How does a small helical protein hold on to a surface where positively charged lysines and arginines lie among polar side chains and a little exposed hydrocarbon? Charged and polar groups are already well served by water, so a binder must offer something in return for the water it displaces. This is the problem posed by our site on the killer suppression protein HigA from Chryseobacterium.

The target sequence is: MIISFQNKKIREICEDDESGINYLEPEIIQSLKNRLSDFEAAKNMSEIPLGNPTEFSVDKKVYFTIELSKKYKLIFVINNLNLQTSEVLDWTKITRIKITEIHNEQNTSIFT

The starting minibinder, 90 residues long, is: MSEVERLLKTPRDRRVYEKYKKVMEKLEAGEKVDPEKVLDVVDYLSEGNEEAQRLAEELLRELQKSKIDNARVASLLRRLFRLRFGLPPQ

Every structure and every verdict here comes from computation, and none from measured binding. Target residues are always marked as such, and all others belong to the binder.

In the starting model, helix 3 sets E36, D40 and D43 against target R96, with D43 also reaching target K98, while L39 rests on target L81 and R96. Each round alters the running best, which is initially this design.

Round 1. R12 lies against the like-charged target R11 and pairs with target E15, while E36 forms a salt bridge with target R96. What does R12→L/E36→G do?

Prediction: The ranking is essentially unchanged, and the starting design stays. L12 still leans on target R11, G36 hardly reaches the target, and D43 also loses its bridge to target R96. These salt bridges may be dispensable, or relief of the arginine repulsion may offset their loss.

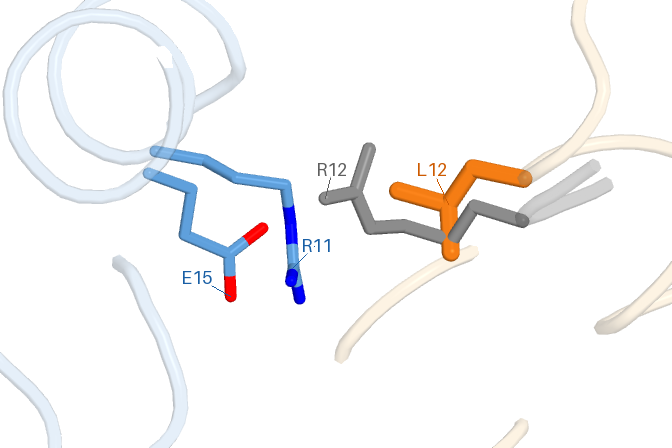
R12→L is shown with the old side chain gray, the new one orange, and target R11 and E15 blue. Each close-up shows one of several predicted models, with close polar atoms joined by dashes; only those that persist from model to model count as bonds in the text.

Round 2. P35 grazes target L81, and E47, in a loop, rests on target N7 and R11, forming a salt bridge with the latter. How does P35→E/E47→Q fare?

Prediction: It ranks far worse and is dropped. The binder cannot be placed reliably, so there are no new contacts to read. Losing either the loop's charge or the proline's rigidity could be responsible.

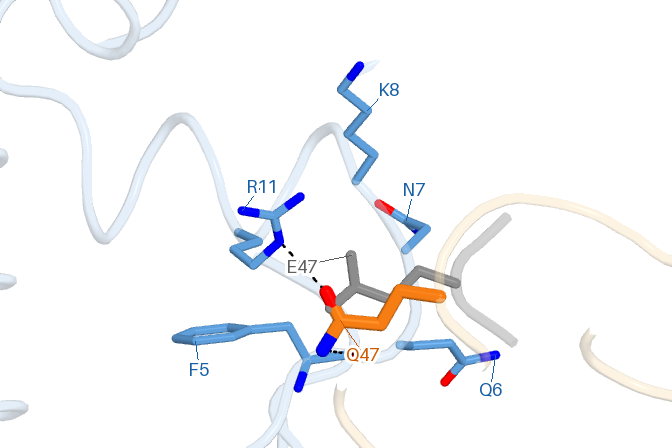
E47→Q is shown with target F5, Q6, N7, K8 and R11.

Round 3. E36 pairs with target R96, and R84 in helix 5 sits near the like-charged target K8. What follows from E36→F/R84→H?

Prediction: The predicted effect is strongly negative, and the starting design stands. No trustworthy arrangement of the complex emerges. Since glycine is tolerated at position 36 in round 1, the ring's bulk or the histidine seems a likelier cause than the missing acid.

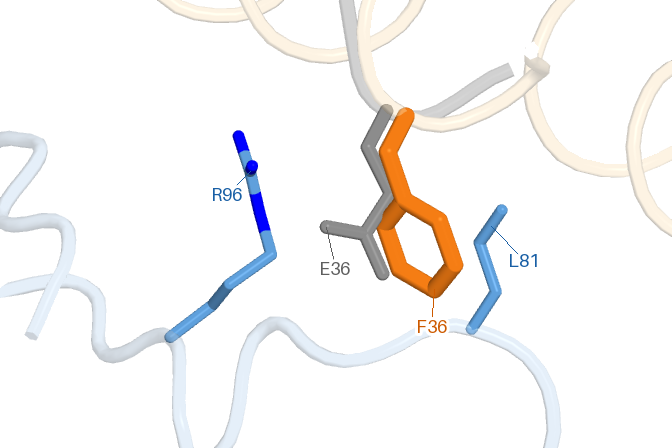
E36→F appears beside target L81 and R96.

Round 4. D40 bridges to target R96, and R84 is still close to target K8. What if D40→E/R84→D lengthens one side chain and reverses the charge of the other?

Prediction: The variant scores below the running best and is set aside. E40 only brushes target I2 and R96, and D84 scarcely meets target K8. Some contacts appear elsewhere, including L60 against target L81, but Q64 loses its hydrogen bond to that residue's backbone. The shorter acid may fit position 40 better, though the substitutions are not tested separately.

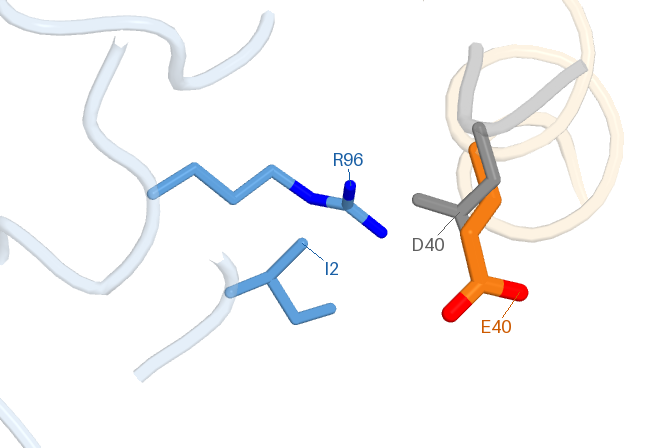
D40→E is drawn with target I2 and R96.

Round 5. E36 pairs with target R96, and L39 nestles against target L81 and R96. Where does E36→Q/L39→A land?

Prediction: It ranks worse and is not kept. Q36 touches target L81 and R96 and hydrogen-bonds to the backbone of target N79 and L81. A39 retains only target L81, and D43 loses its bridge to target R96. The new hydrogen bonds apparently fail to repay the lost packing and charge pairing.

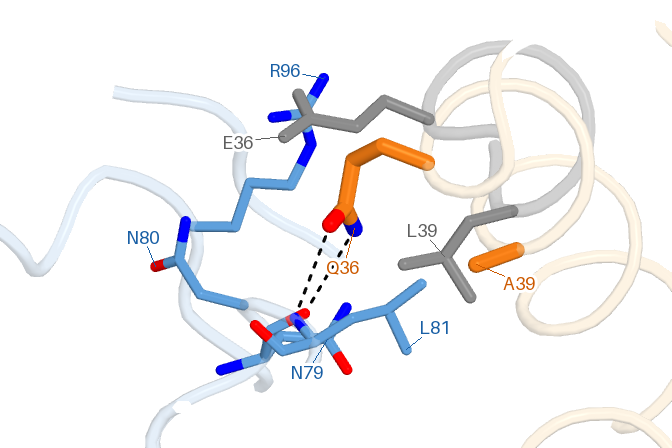
E36→Q/L39→A is shown among target N79, N80, L81 and R96.

Round 6. E47 contacts target N7 and R11, while L63 in helix 4 just reaches target L81. What do you expect of E47→Q/L63→F?

Prediction: The design scores far below the running best and is discarded, with no dependable placement on the target. Both rounds containing E47→Q end this way, which suggests that the charge matters, although each includes another substitution.

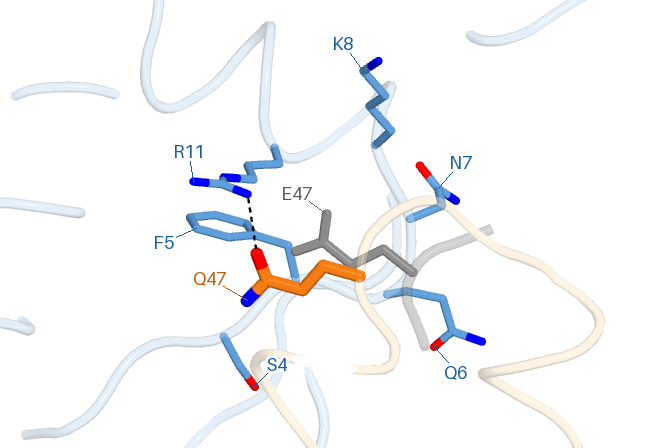
E47→Q appears with target S4, F5, Q6, N7, K8 and R11.

Round 7. On helix 3, E36 bridges to target R96 and Y44 lies against target R11. What comes of E36→D/Y44→E?

Prediction: The modelled interface improves, and this becomes the running best. D36 only skims target L81 and R96, and E44 has no lasting partner, so direct contacts do not explain the gain. Extra negative charge near a positive surface is one possible reason.

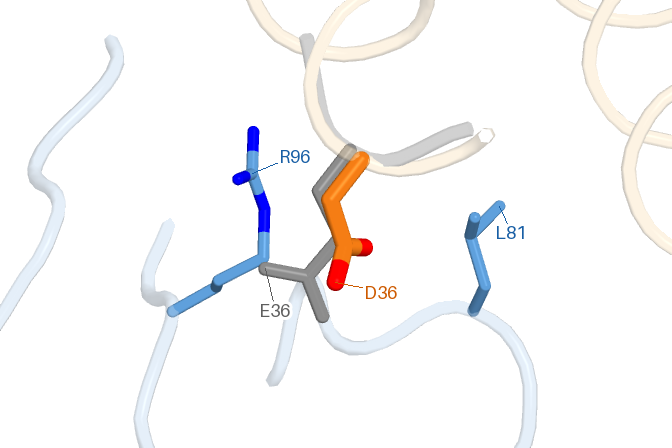
E36→D is drawn beside target L81 and R96.

Round 8. Loop residue S46 brushes target Q6, and Q64 in helix 4 hydrogen-bonds to the backbone of target L81. How does S46→Q/Q64→E compare?

Prediction: It ranks better, and both substitutions are carried forward. Q46 hydrogen-bonds to the backbone of target F5, although G48 loses a backbone bond with target Q6. E64 settles against target L81 and N82 and hydrogen-bonds to the backbone of the latter. Either glutamine's longer reach or a closer fit at position 64 could account for the gain.

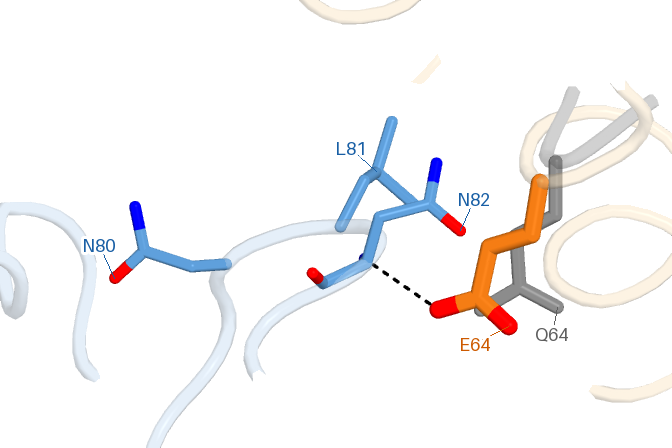
Q64→E is shown with target N80, L81 and N82.

Round 9. Neither A52 in helix 4 nor R84 has a persistent target contact in the running best. What is the effect of A52→D/R84→Y?

Prediction: The predicted effect is positive, giving a new running best. Neither new side chain holds the target, but the loop's contacts shift. Q46 trades target F5 for a hydrogen bond to target K98, and E47 leaves target N7 and gains a backbone-to-backbone bond with target K8. R12 loses its bridge to target E15. The benefit is presumably indirect, perhaps through a more negative overall charge.

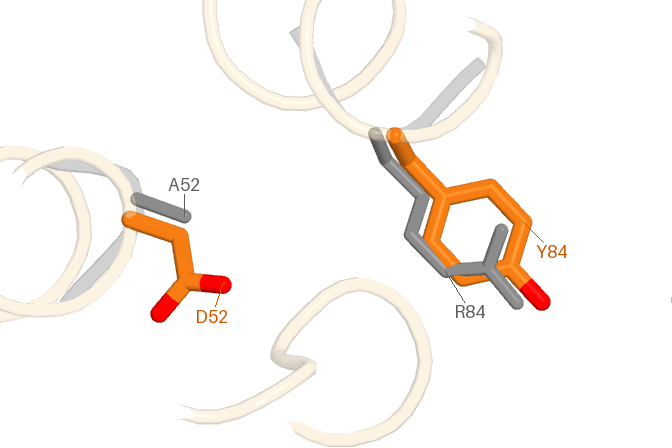
A52→D/R84→Y is shown with no target residue near enough to draw.

Round 10. E50 and A56, both in helix 4, make no sustained contact with the target. What happens with E50→D/A56→G?

Prediction: The result is about level, so the running best is unchanged. Both positions remain out of contact, and E47 gains a salt bridge with target R11. An added bridge in a model evidently need not raise the ranking.

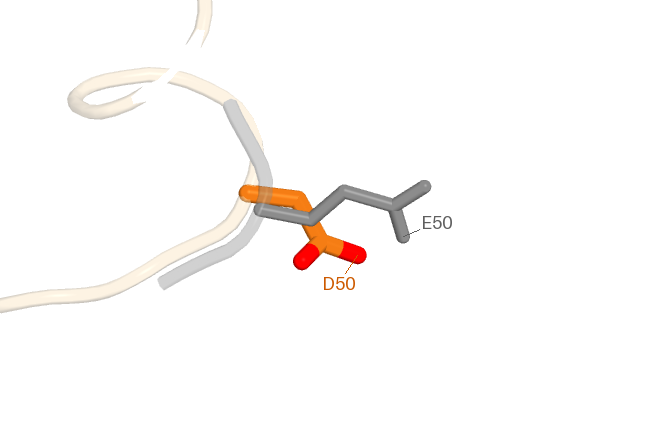
E50→D appears without any target residue in drawing range.

Round 11. L7 in helix 1, like A56, has no regular partner on the target. What about L7→K/A56→G?

Prediction: There is no appreciable change, and the pair is not adopted. Neither new residue engages the target, and Q46 loses its hydrogen bond to target K98, which suggests that this bond is not decisive alone.

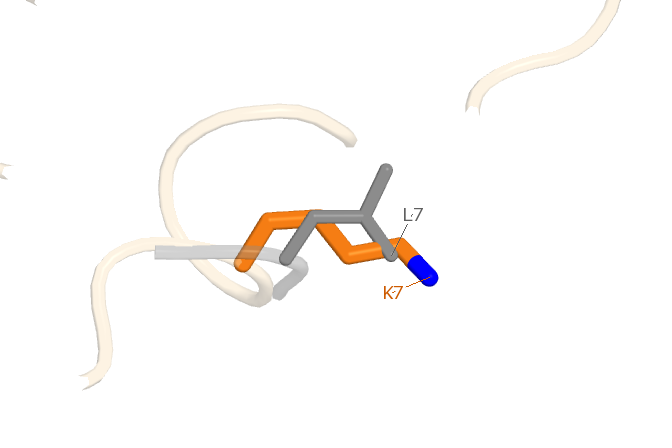
L7→K is drawn with no target residue close by.

Round 12. L39 rests on target L81 and R96, and L63 now also presses against target L81. How does the site respond to L39→F/L63→S?

Prediction: The modelled interface deteriorates sharply, so both leucines stay. F39 keeps only target L81, S63 falls out of contact, and E64 loses its hold on target L81 and N82. A bulky ring and a small polar group probably cannot reproduce the snug hydrocarbon cover that the leucines give target L81.

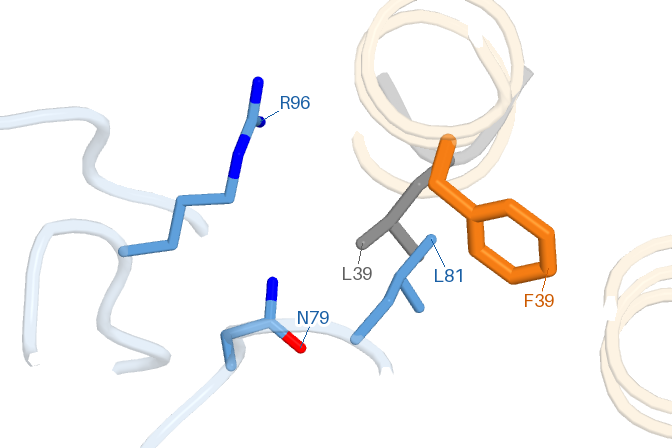
L39→F is shown with target N79, L81 and R96.

Round 13. R12 lies along target R11, and D36 is at the fringe of target L81 and R96. Where does R12→A/D36→E rank?

Prediction: It ranks much worse and is rejected. E36 recovers the salt bridge with target R96, while A12 loses touch with the target. Contacts also shift elsewhere: E47 gives up its packing and backbone bond with target K8, and Q46 leaves target K98 to bond with that backbone instead. Lost packing at position 12 or the loop's rearrangement may outweigh the restored bridge.

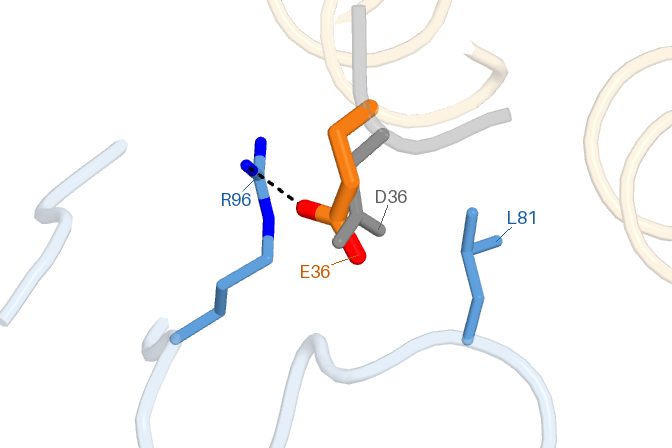
D36→E appears next to target L81 and R96.

Round 14. Q46 hydrogen-bonds to target K98, and E64 lies against target L81 and N82, bonding to the latter's backbone. What does Q46→W/E64→I bring?

Prediction: The predicted effect is large and negative, and neither substitution is kept. W46 bonds to the backbone of target Q6, and E47 gains a bridge to target R11. I64 preserves the packing, but its side chain cannot hydrogen-bond. Packing alone may be insufficient there, or tryptophan may be too large for the loop.

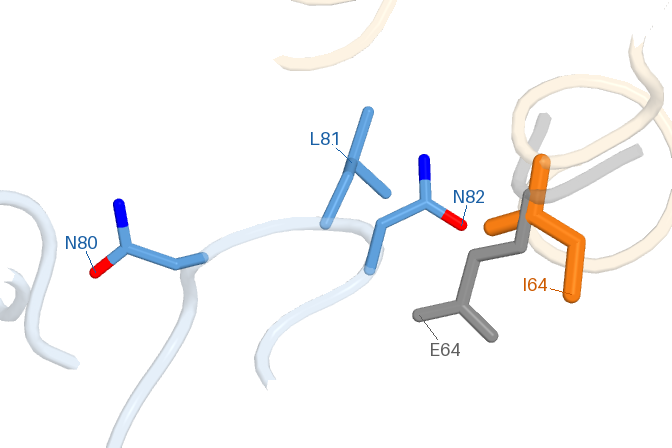
E64→I is drawn with target N80, L81 and N82.

Round 15. R12 touches target R11, while E47 holds target K8 through packing, a salt bridge and a backbone hydrogen bond. What results from R12→W/E47→D?

Prediction: This pair scores far below the running best, which stands. W12 lies against target R11 and E12, but D47 hardly reaches target N7 and K8. The links from D43 to target R96 and from Q46 to target K98 also disappear. Aspartate keeps the charge, so length may matter at position 47 too, though the tryptophan could share the blame.

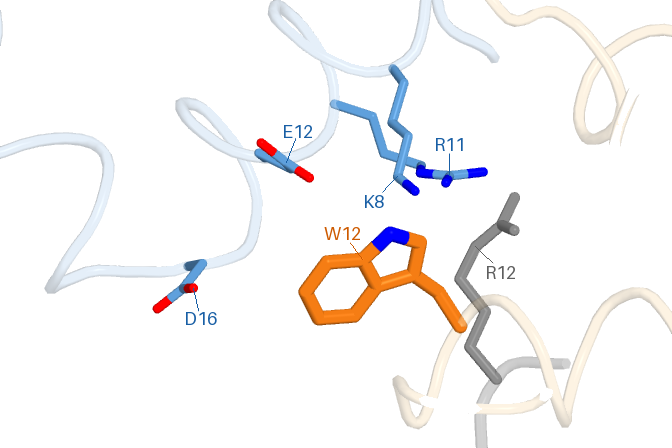
R12→W is shown among target K8, R11, E12 and D16.

Round 16. With R12 against target R11 and E64 against target L81 and N82, what would R12→Q/E64→G do?

Prediction: The modelled interface deteriorates greatly, and the variant is dropped. Q12 merely grazes target R11, G64 does the same to target N82, and E47 no longer packs against target K8. Any relief of charge repulsion seems too small to cover the lost contacts, and glycine may also loosen helix 4.

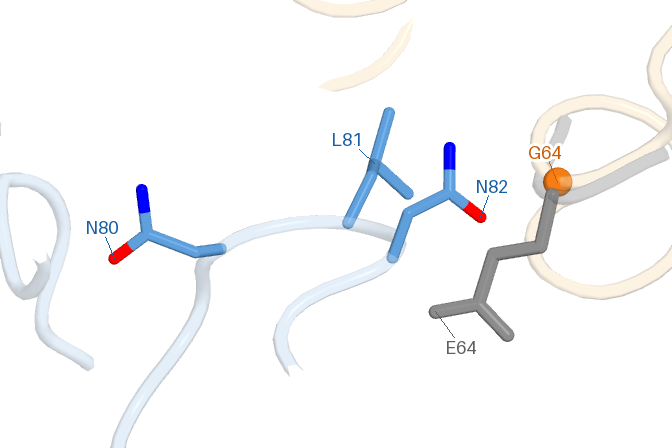
E64→G appears with target N80, L81 and N82.

Round 17. L63 and E64 both lean on target L81, and E64 also holds target N82. How does L63→F/E64→S turn out?

Prediction: It ranks far worse, leaving the running best in place. F63 makes only glancing contact with target N82, and S64 makes none that persists. The likely cost is that neither position now covers target L81.

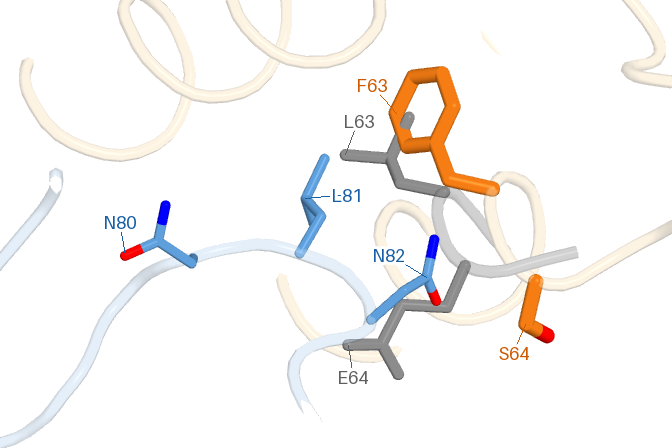
L63→F/E64→S is drawn beside target N80, L81 and N82.

Round 18. P35 lightly touches target L81, and E47 is paired with target K8. What is your guess for P35→L/E47→L?

Prediction: The predicted effect is strongly negative, and the pair is discarded. L35 finds no stable contact, L47 only skims target N7 and K8, and Q46 loses target K98, although D36 gains a bridge to target R96. Leucine cannot pair with a lysine's charge, which plausibly contributes, but the proline's removal is not tested alone.

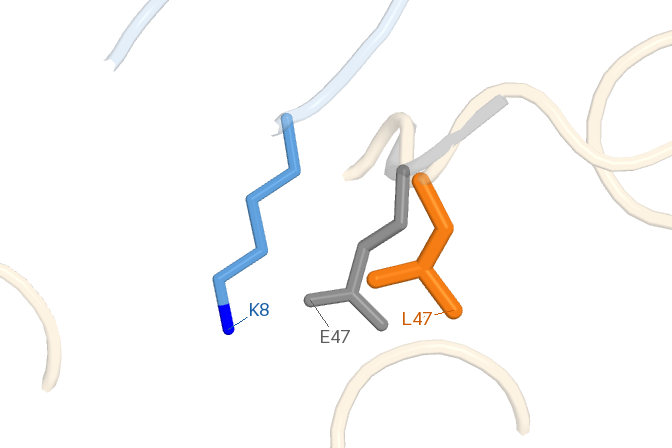
E47→L is shown beside target K8.

The best design overall is the one from round 9, carrying E36→D/Y44→E/S46→Q/A52→D/Q64→E/R84→Y. It ranks far better than the start, and its interface is predicted with confidence.

Its sequence is: MSEVERLLKTPRDRRVYEKYKKVMEKLEAGEKVDPDKVLDVVDELQEGNEEDQRLAEELLRELEKSKIDNARVASLLRRLFRLYFGLPPQ

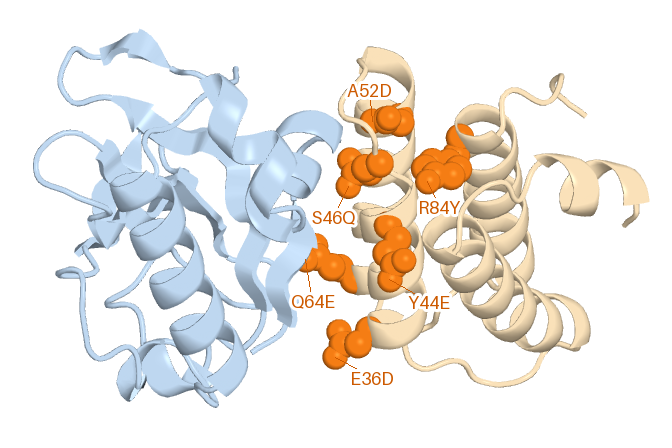
The whole final complex shows the target in pale blue and the binder in pale orange, with side chains that differ from the start as orange spheres.

So what does this target want from a binder? Because the substitutions come in pairs, claims about single positions remain inferences. The predictions favor acids of suitable length facing the basic residues: aspartate at 40 for target R96, aspartate at 43 for target R96 and K98, with hydrogen bonds to target S4 and N79, and glutamate at 47 for target K8. Glutamine at 46 adds a polar link to target K98, and extra negative charge outside the direct contacts, at 44 and 52, accompanies improvement.

Around target L81, the predictions favor leucines at 39, 60 and 63, with glutamate at 64 supplying both packing and a hydrogen bond to the backbone of target N82. At 12, arginine or leucine can lie against target R11, while position 36 does not appear to need a salt bridge. The designs to avoid, by these predictions, are those that shorten or neutralize E47, lengthen D40, remove the hydrogen bond at 64, or exchange the leucines at 39 and 63 for aromatic or much smaller side chains.